The target was a polymerase nucleotidyl transferase domain-containing protein from Hyphomicrobiales.

Target sequence, possibly a single domain: MTMRPSEALEMHRETIREILSRYPVSNPRVFGSVARGEDTEESDLDILVTPQPSLDYFELFRAQNEVGAAIGHSVDLRLDGEFSPRVLRRIQRDFTAL

Starting nanobody, numbered sequentially rather than by an antibody scheme: QVQLVESGGGLVQAGGSLRLSCAASGITVSDNIMAWYRQDPGKQRALVARIDVSGTTEYDDSVKGRFTISRDNAKNTVHLQMNSLKPEDTAVYYCNAAVMSEKKPYWGQGTQVTVSS

All structures and outcomes here came from computational prediction, and none was measured in an assay.

The first mutant combined R50D and D52N in the binder's CDR2. The original residues had no assignable contacts, because the starting design could not be placed reliably on the target. The predicted verdict was reduced binding. The substitutions reversed one charge and removed another, but the mutant's placement was also too uncertain to explain the loss.

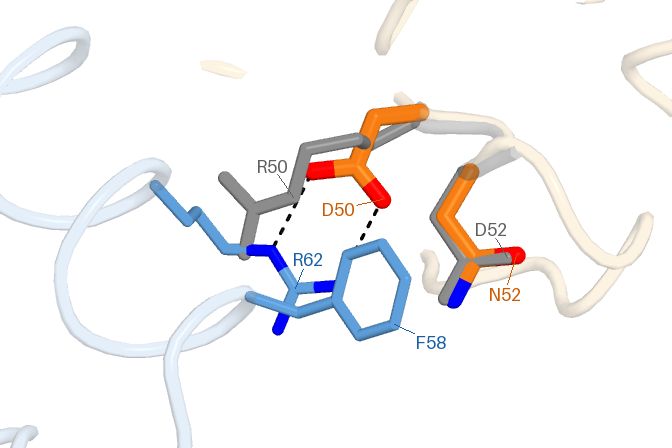
Binder R50D and D52N with target F58 and R62, the old binder overlaid on the new pose (old side chains gray, new ones orange, target residues blue). Only one of the repeated predictions is pictured each time, with dashes for its possible hydrogen bonds; a bond that most other predictions lack is treated as absent in the text.

S54I in CDR2 and K104L in CDR3 replaced two polar residues, neither with known partners, with hydrophobic ones. This binder was predicted to underperform the running best, still the starting design. The added nonpolar surface brought no dependable binding mode.

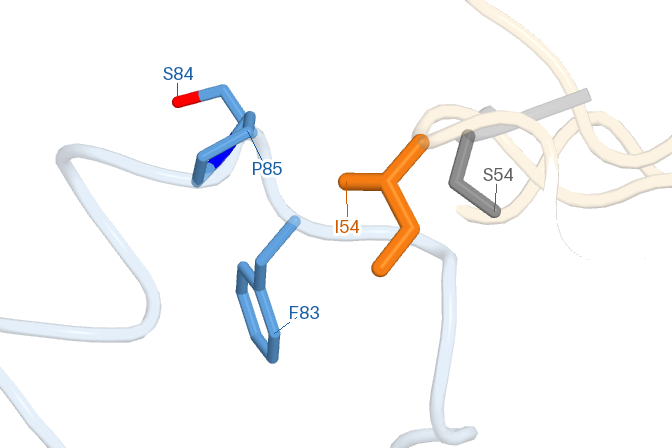
Binder S54I with target F83, S84 and P85.

I33V shortened a CDR1 side chain, and E58M removed a negative charge from CDR2, again at positions without established contacts. The pair pushed predicted binding downward. With the complex still unresolved, the cause could not be traced.

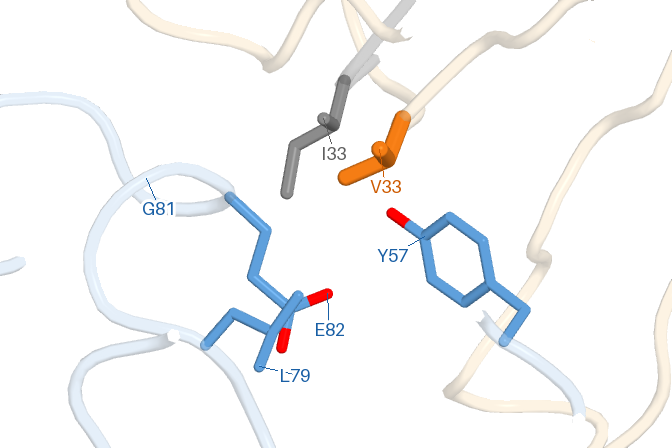
Binder I33V with target Y57, L79, G81 and E82.

V53F in CDR2 and N96W at the base of CDR3 put large aromatic rings in place of smaller residues whose partners were unknown. Predicted binding was judged worse than that of the running best. Aromatic rings can bury much surface, but neither found a reliable site.

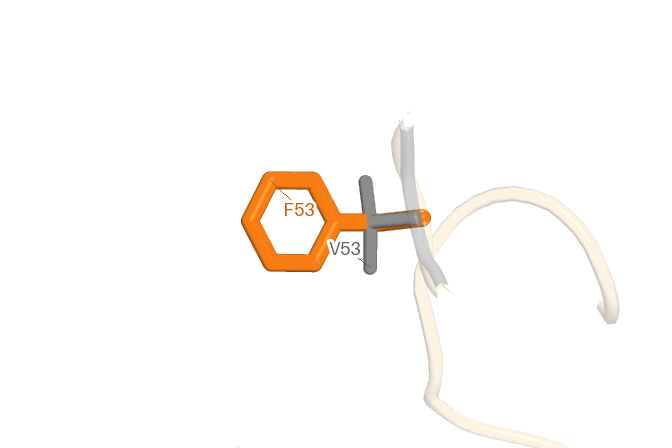
Binder V53F, the old binder overlaid on the new pose, with no target residue near enough to draw.

D52Y and S54K exchanged two short CDR2 residues, with no defined contacts, for an aromatic ring and a long cationic chain. The computed verdict was reduced binding. The orientation remained uncertain and offered no explanation.

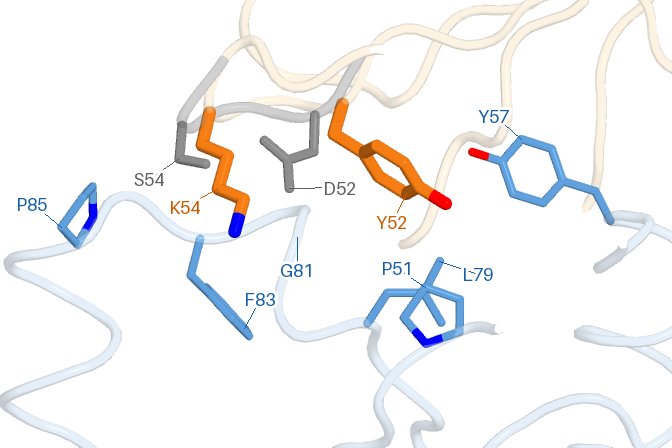
Binder D52Y and S54K with target P51, Y57, L79, G81, F83 and P85.

R50L removed a positive charge from CDR2, while M100H made a CDR3 position more polar. Neither original residue had an assigned partner. The mutant was predicted to fall short of the running best, and it too lacked a trustworthy placement.

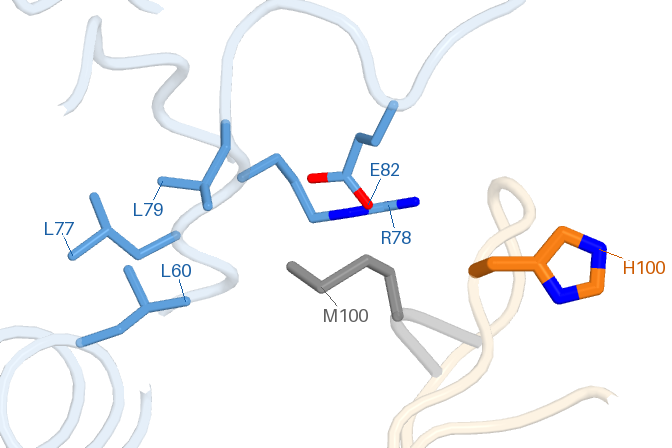
Binder M100H with target L60, L77, R78, L79 and E82.

R50F tried an aromatic ring at the same CDR2 position, and N96S shortened a polar CDR3 residue, both without known contacts. Together they lowered predicted binding. Aspartate, leucine and phenylalanine at position 50 had now each accompanied a loss, hinting that arginine was useful, although none was tested alone.

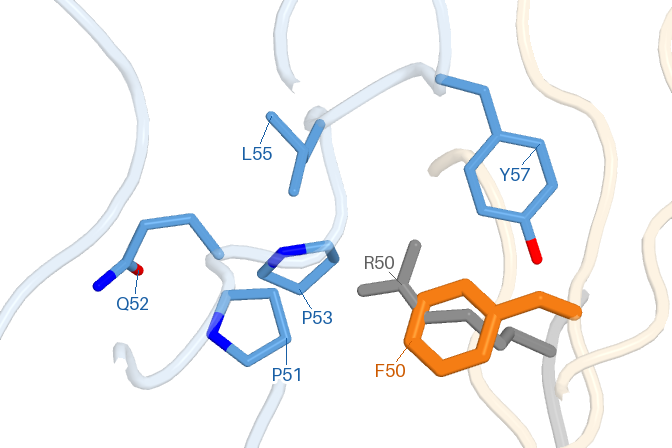
Binder R50F with target P51, Q52, P53, L55 and Y57.

A98V and M100F enlarged two hydrophobic CDR3 residues whose contacts were likewise undefined. Predicted binding was judged about equivalent to that of the running best. No clear interface emerged, and the starting design was retained.

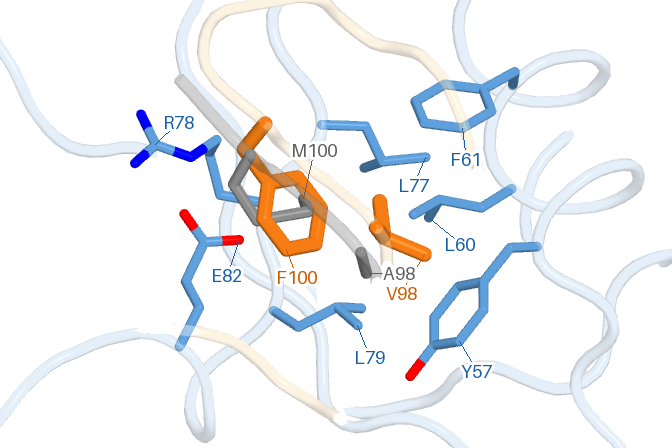
Binder M100F and A98V with target Y57, L60, F61, L77, R78, L79 and E82.

A98V was next paired with P105L, also in CDR3, where neither the alanine nor the proline had an identifiable partner. The predicted verdict was improved binding, and both substitutions were carried forward. The binder now took a defined position, with V98 and L105 resting against target Y57. Aliphatic side chains suit the face of an aromatic ring, and these probably supplied a hydrophobic anchor. Since A98V had brought no gain alongside M100F, P105L was the likelier contributor, though it was not isolated.

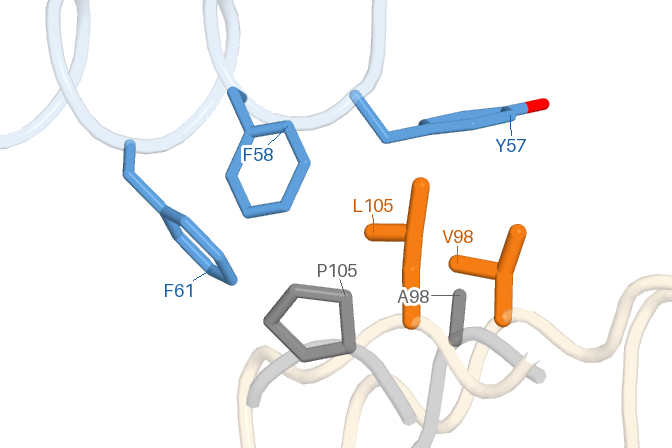
Binder P105L and A98V with target Y57, F58 and F61.

E58N changed a CDR2 glutamate that only grazed target P53, and V98P changed the CDR3 valine lying against target Y57. This binder was predicted to outperform the running best by a wide margin, and it took its place. Binder N58 settled against target P53, while P98 kept the contact with Y57. The binder's framework residue Y37 gained packing against target D56 and hydrogen bonds to D56 and the Y57 backbone. Binder S54 left target P85, and binder K103 moved away from both target F61 and the like-charged R78. Proline may have shaped CDR3 so that the framework could engage, and neutral asparagine may have been easier to bury than glutamate, but their effects could not be separated.

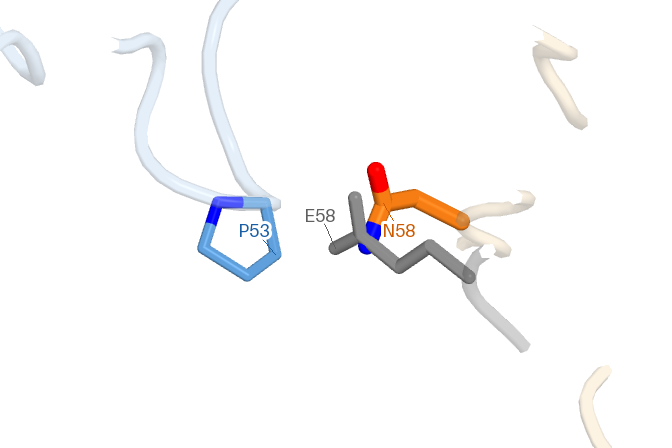
Binder E58N with target P53.

I33T and R50V altered two well-connected binder residues. I33 lay against target Y57, L79, G81 and E82. R50 contacted target P53 and Y57 and hydrogen-bonded to the backbone of Q52, P53 and L55. The pair drove predicted binding sharply downward, and the mutant could no longer be placed reliably. Threonine brought a hydroxyl to a largely hydrophobic contact, while valine lacked arginine's reach and hydrogen-bond donors. Either change could have undone the interface.

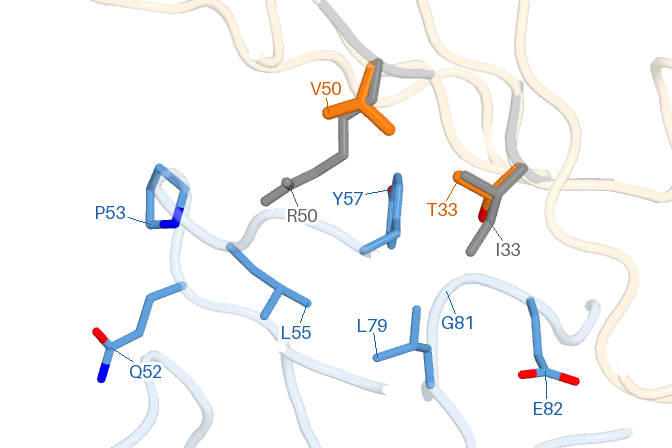
Binder R50V and I33T, overlaid on the earlier design's pose, with target Q52, P53, L55, Y57, L79, G81 and E82.

P98L replaced the CDR3 proline beside target Y57, and S101R replaced a serine that brushed target R78 and E82. Predicted binding was judged far worse than that of the running best. L98 reached both Y57 and F61 of the target, but R101 found no lasting partner. Binder S54, M100 and K103 gained contacts with target P85, R78 and F61, respectively, whereas binder Y37 lost its hold on D56 and the Y57 backbone. The extra packing apparently could not make up for those hydrogen bonds.

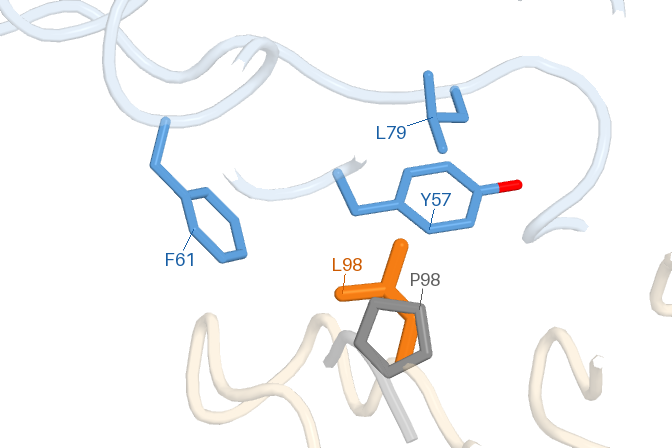
Binder P98L with target Y57, F61 and L79.

S54R lengthened a CDR2 residue that had no persistent contact, and M100L changed a CDR3 methionine touching target L60, F61 and E82. The computed verdict was improved binding, making this mutant the running best. R54 reached target P85, and L100 kept methionine's partners while adding R78 and L79. Binder K103 gained a hydrogen bond to target S74 and contact with D76, and binder L105 gained packing against target Y57. Branched leucine may have filled its hydrophobic site more snugly, although arginine's longer reach could also have helped.

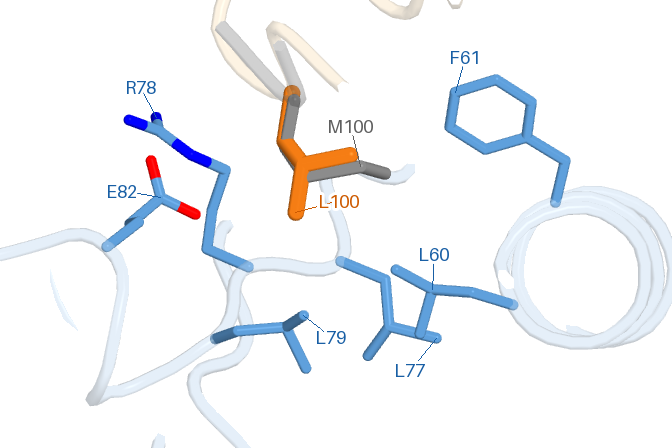
Binder M100L with target L60, F61, L77, R78, L79 and E82.

R54P and P98N changed the binder residues resting on target P85 and Y57, respectively. The mutant was predicted to underperform the running best by a large margin. P54 touched target G81 and P85, and N98 still met Y57, but the damage appeared elsewhere. Binder Y37 lost its hydrogen bond to target D56, V53 its contact with target S84, and K103 its hydrogen bond to the target V75 backbone. Moving a proline from one loop to another plausibly disturbed the shape of both.

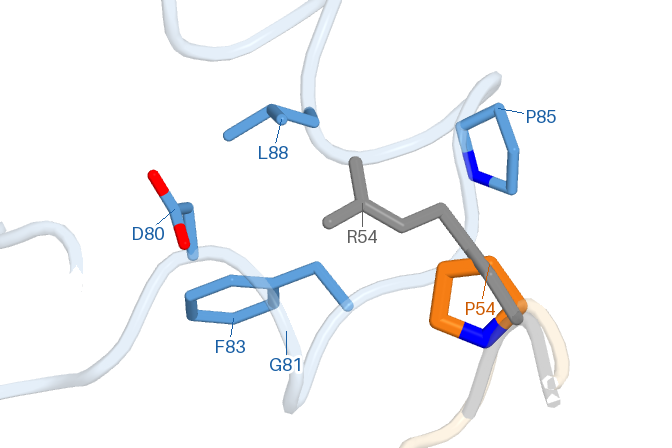
Binder R54P with target D80, G81, F83, P85 and L88.

V53L enlarged a CDR2 valine that lay along target G81, E82, F83 and S84 and shared a backbone hydrogen bond with G81. It came with S101A, at the serine skimming target R78 and E82. The pair left predicted binding about where it was, and neither was kept. L53 preserved the hydrogen bond but nestled against only E82 and F83, and binder R54 lost target P85. A101 remained peripheral. The site seemed tolerant, perhaps because the backbone bond did not require a particular side chain.

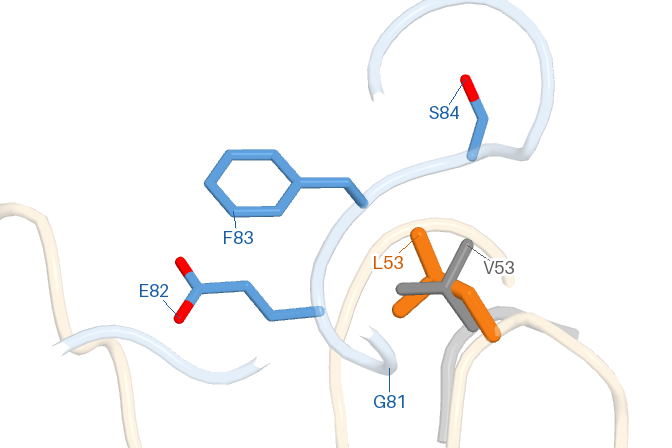
Binder V53L with target G81, E82, F83 and S84.

S101A, at that same lightly engaged position, was then combined with L105I, which changed a leucine touching target Y57, F58 and F61. Predicted binding was judged far worse. A101 stayed at the margin, and I105 no longer reached F58. Binder R54 gained a salt bridge to target D80, but binder R50 lost target Y57, and K103 lost its V75 backbone bond and D76 packing. Because S101A had been tolerated alongside V53L, suspicion fell on isoleucine, which branches nearer the backbone and may have fitted the aromatic cluster poorly.

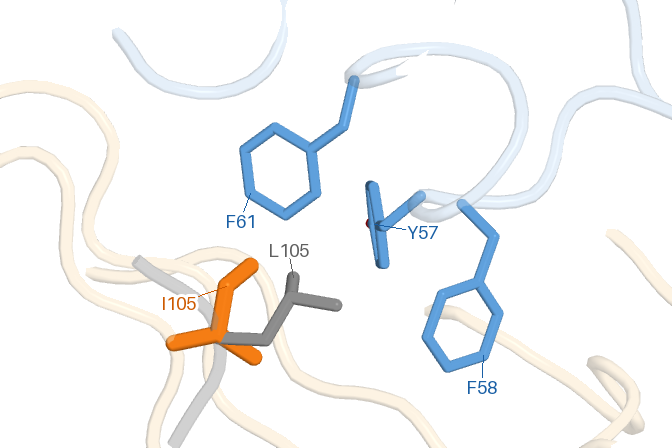
Binder L105I with target Y57, F58 and F61.

P98V restored valine beside target Y57, together with K103R. The binder's lysine had formed a salt bridge with target D44, hydrogen-bonded to S74 and the V75 backbone, and leaned on D76. The predicted verdict was greatly reduced binding. V98 still touched Y57, and R103 kept the polar bonds while trading D76 packing for a salt bridge. However, binder Y37 lost its packing against target D56, and binder V53 lost target S84. Every replacement of P98 had thus loosened Y37, suggesting a role in loop shape, though the bulkier arginine may also have been costly.

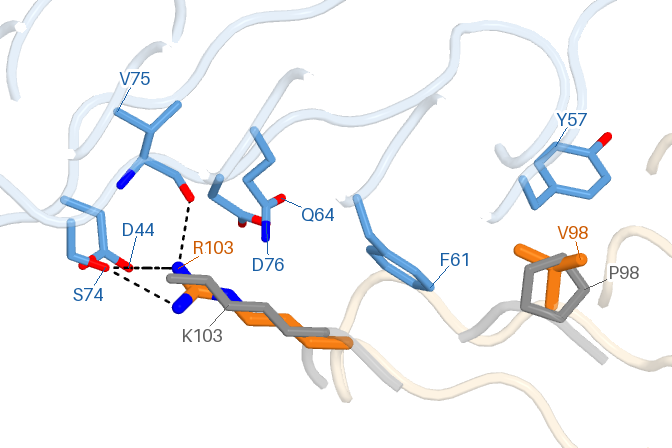
Binder K103R and P98V with target D44, Y57, F61, Q64, S74, V75 and D76.

The best design overall carried S54R, E58N, A98P, M100L and P105L. It had a well-defined modelled interface and was predicted to bind far better than the starting nanobody.

Final sequence: QVQLVESGGGLVQAGGSLRLSCAASGITVSDNIMAWYRQDPGKQRALVARIDVRGTTNYDDSVKGRFTISRDNAKNTVHLQMNSLKPEDTAVYYCNAPVLSEKKLYWGQGTQVTVSS

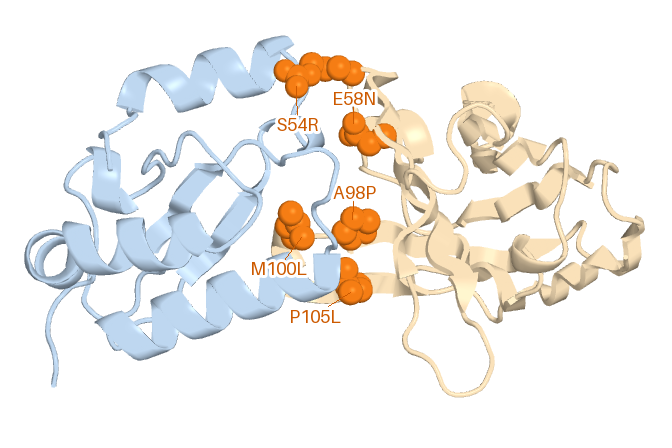
The final complex, with the target pale blue, the binder pale orange and the side chains that differ from the start as orange spheres.

The predictions favored a binder that covered the target's Y57, F58, L60, F61 and L79 with closely fitting hydrophobic side chains. Binder I33, P98, L100 and L105 did this, helped by framework Y37 and W107. Polar anchors surrounded that core: binder R50 bonded to the target's Q52, P53 and L55 backbone, Y37 to D56 and the Y57 backbone, and K103 to D44, S74 and V75. At the edges, the favored arrangement had an aliphatic residue at binder position 53 with its backbone bonded to target G81, arginine at 54 reaching P85, and asparagine at 58 against P53.

Although substitutions were always tested in pairs, the predictions argued against replacing binder R50 or P98, making position 33 polar, or putting isoleucine at 105. They also disfavored gaining a salt bridge or extra packing at the expense of the existing anchors, particularly those of Y37.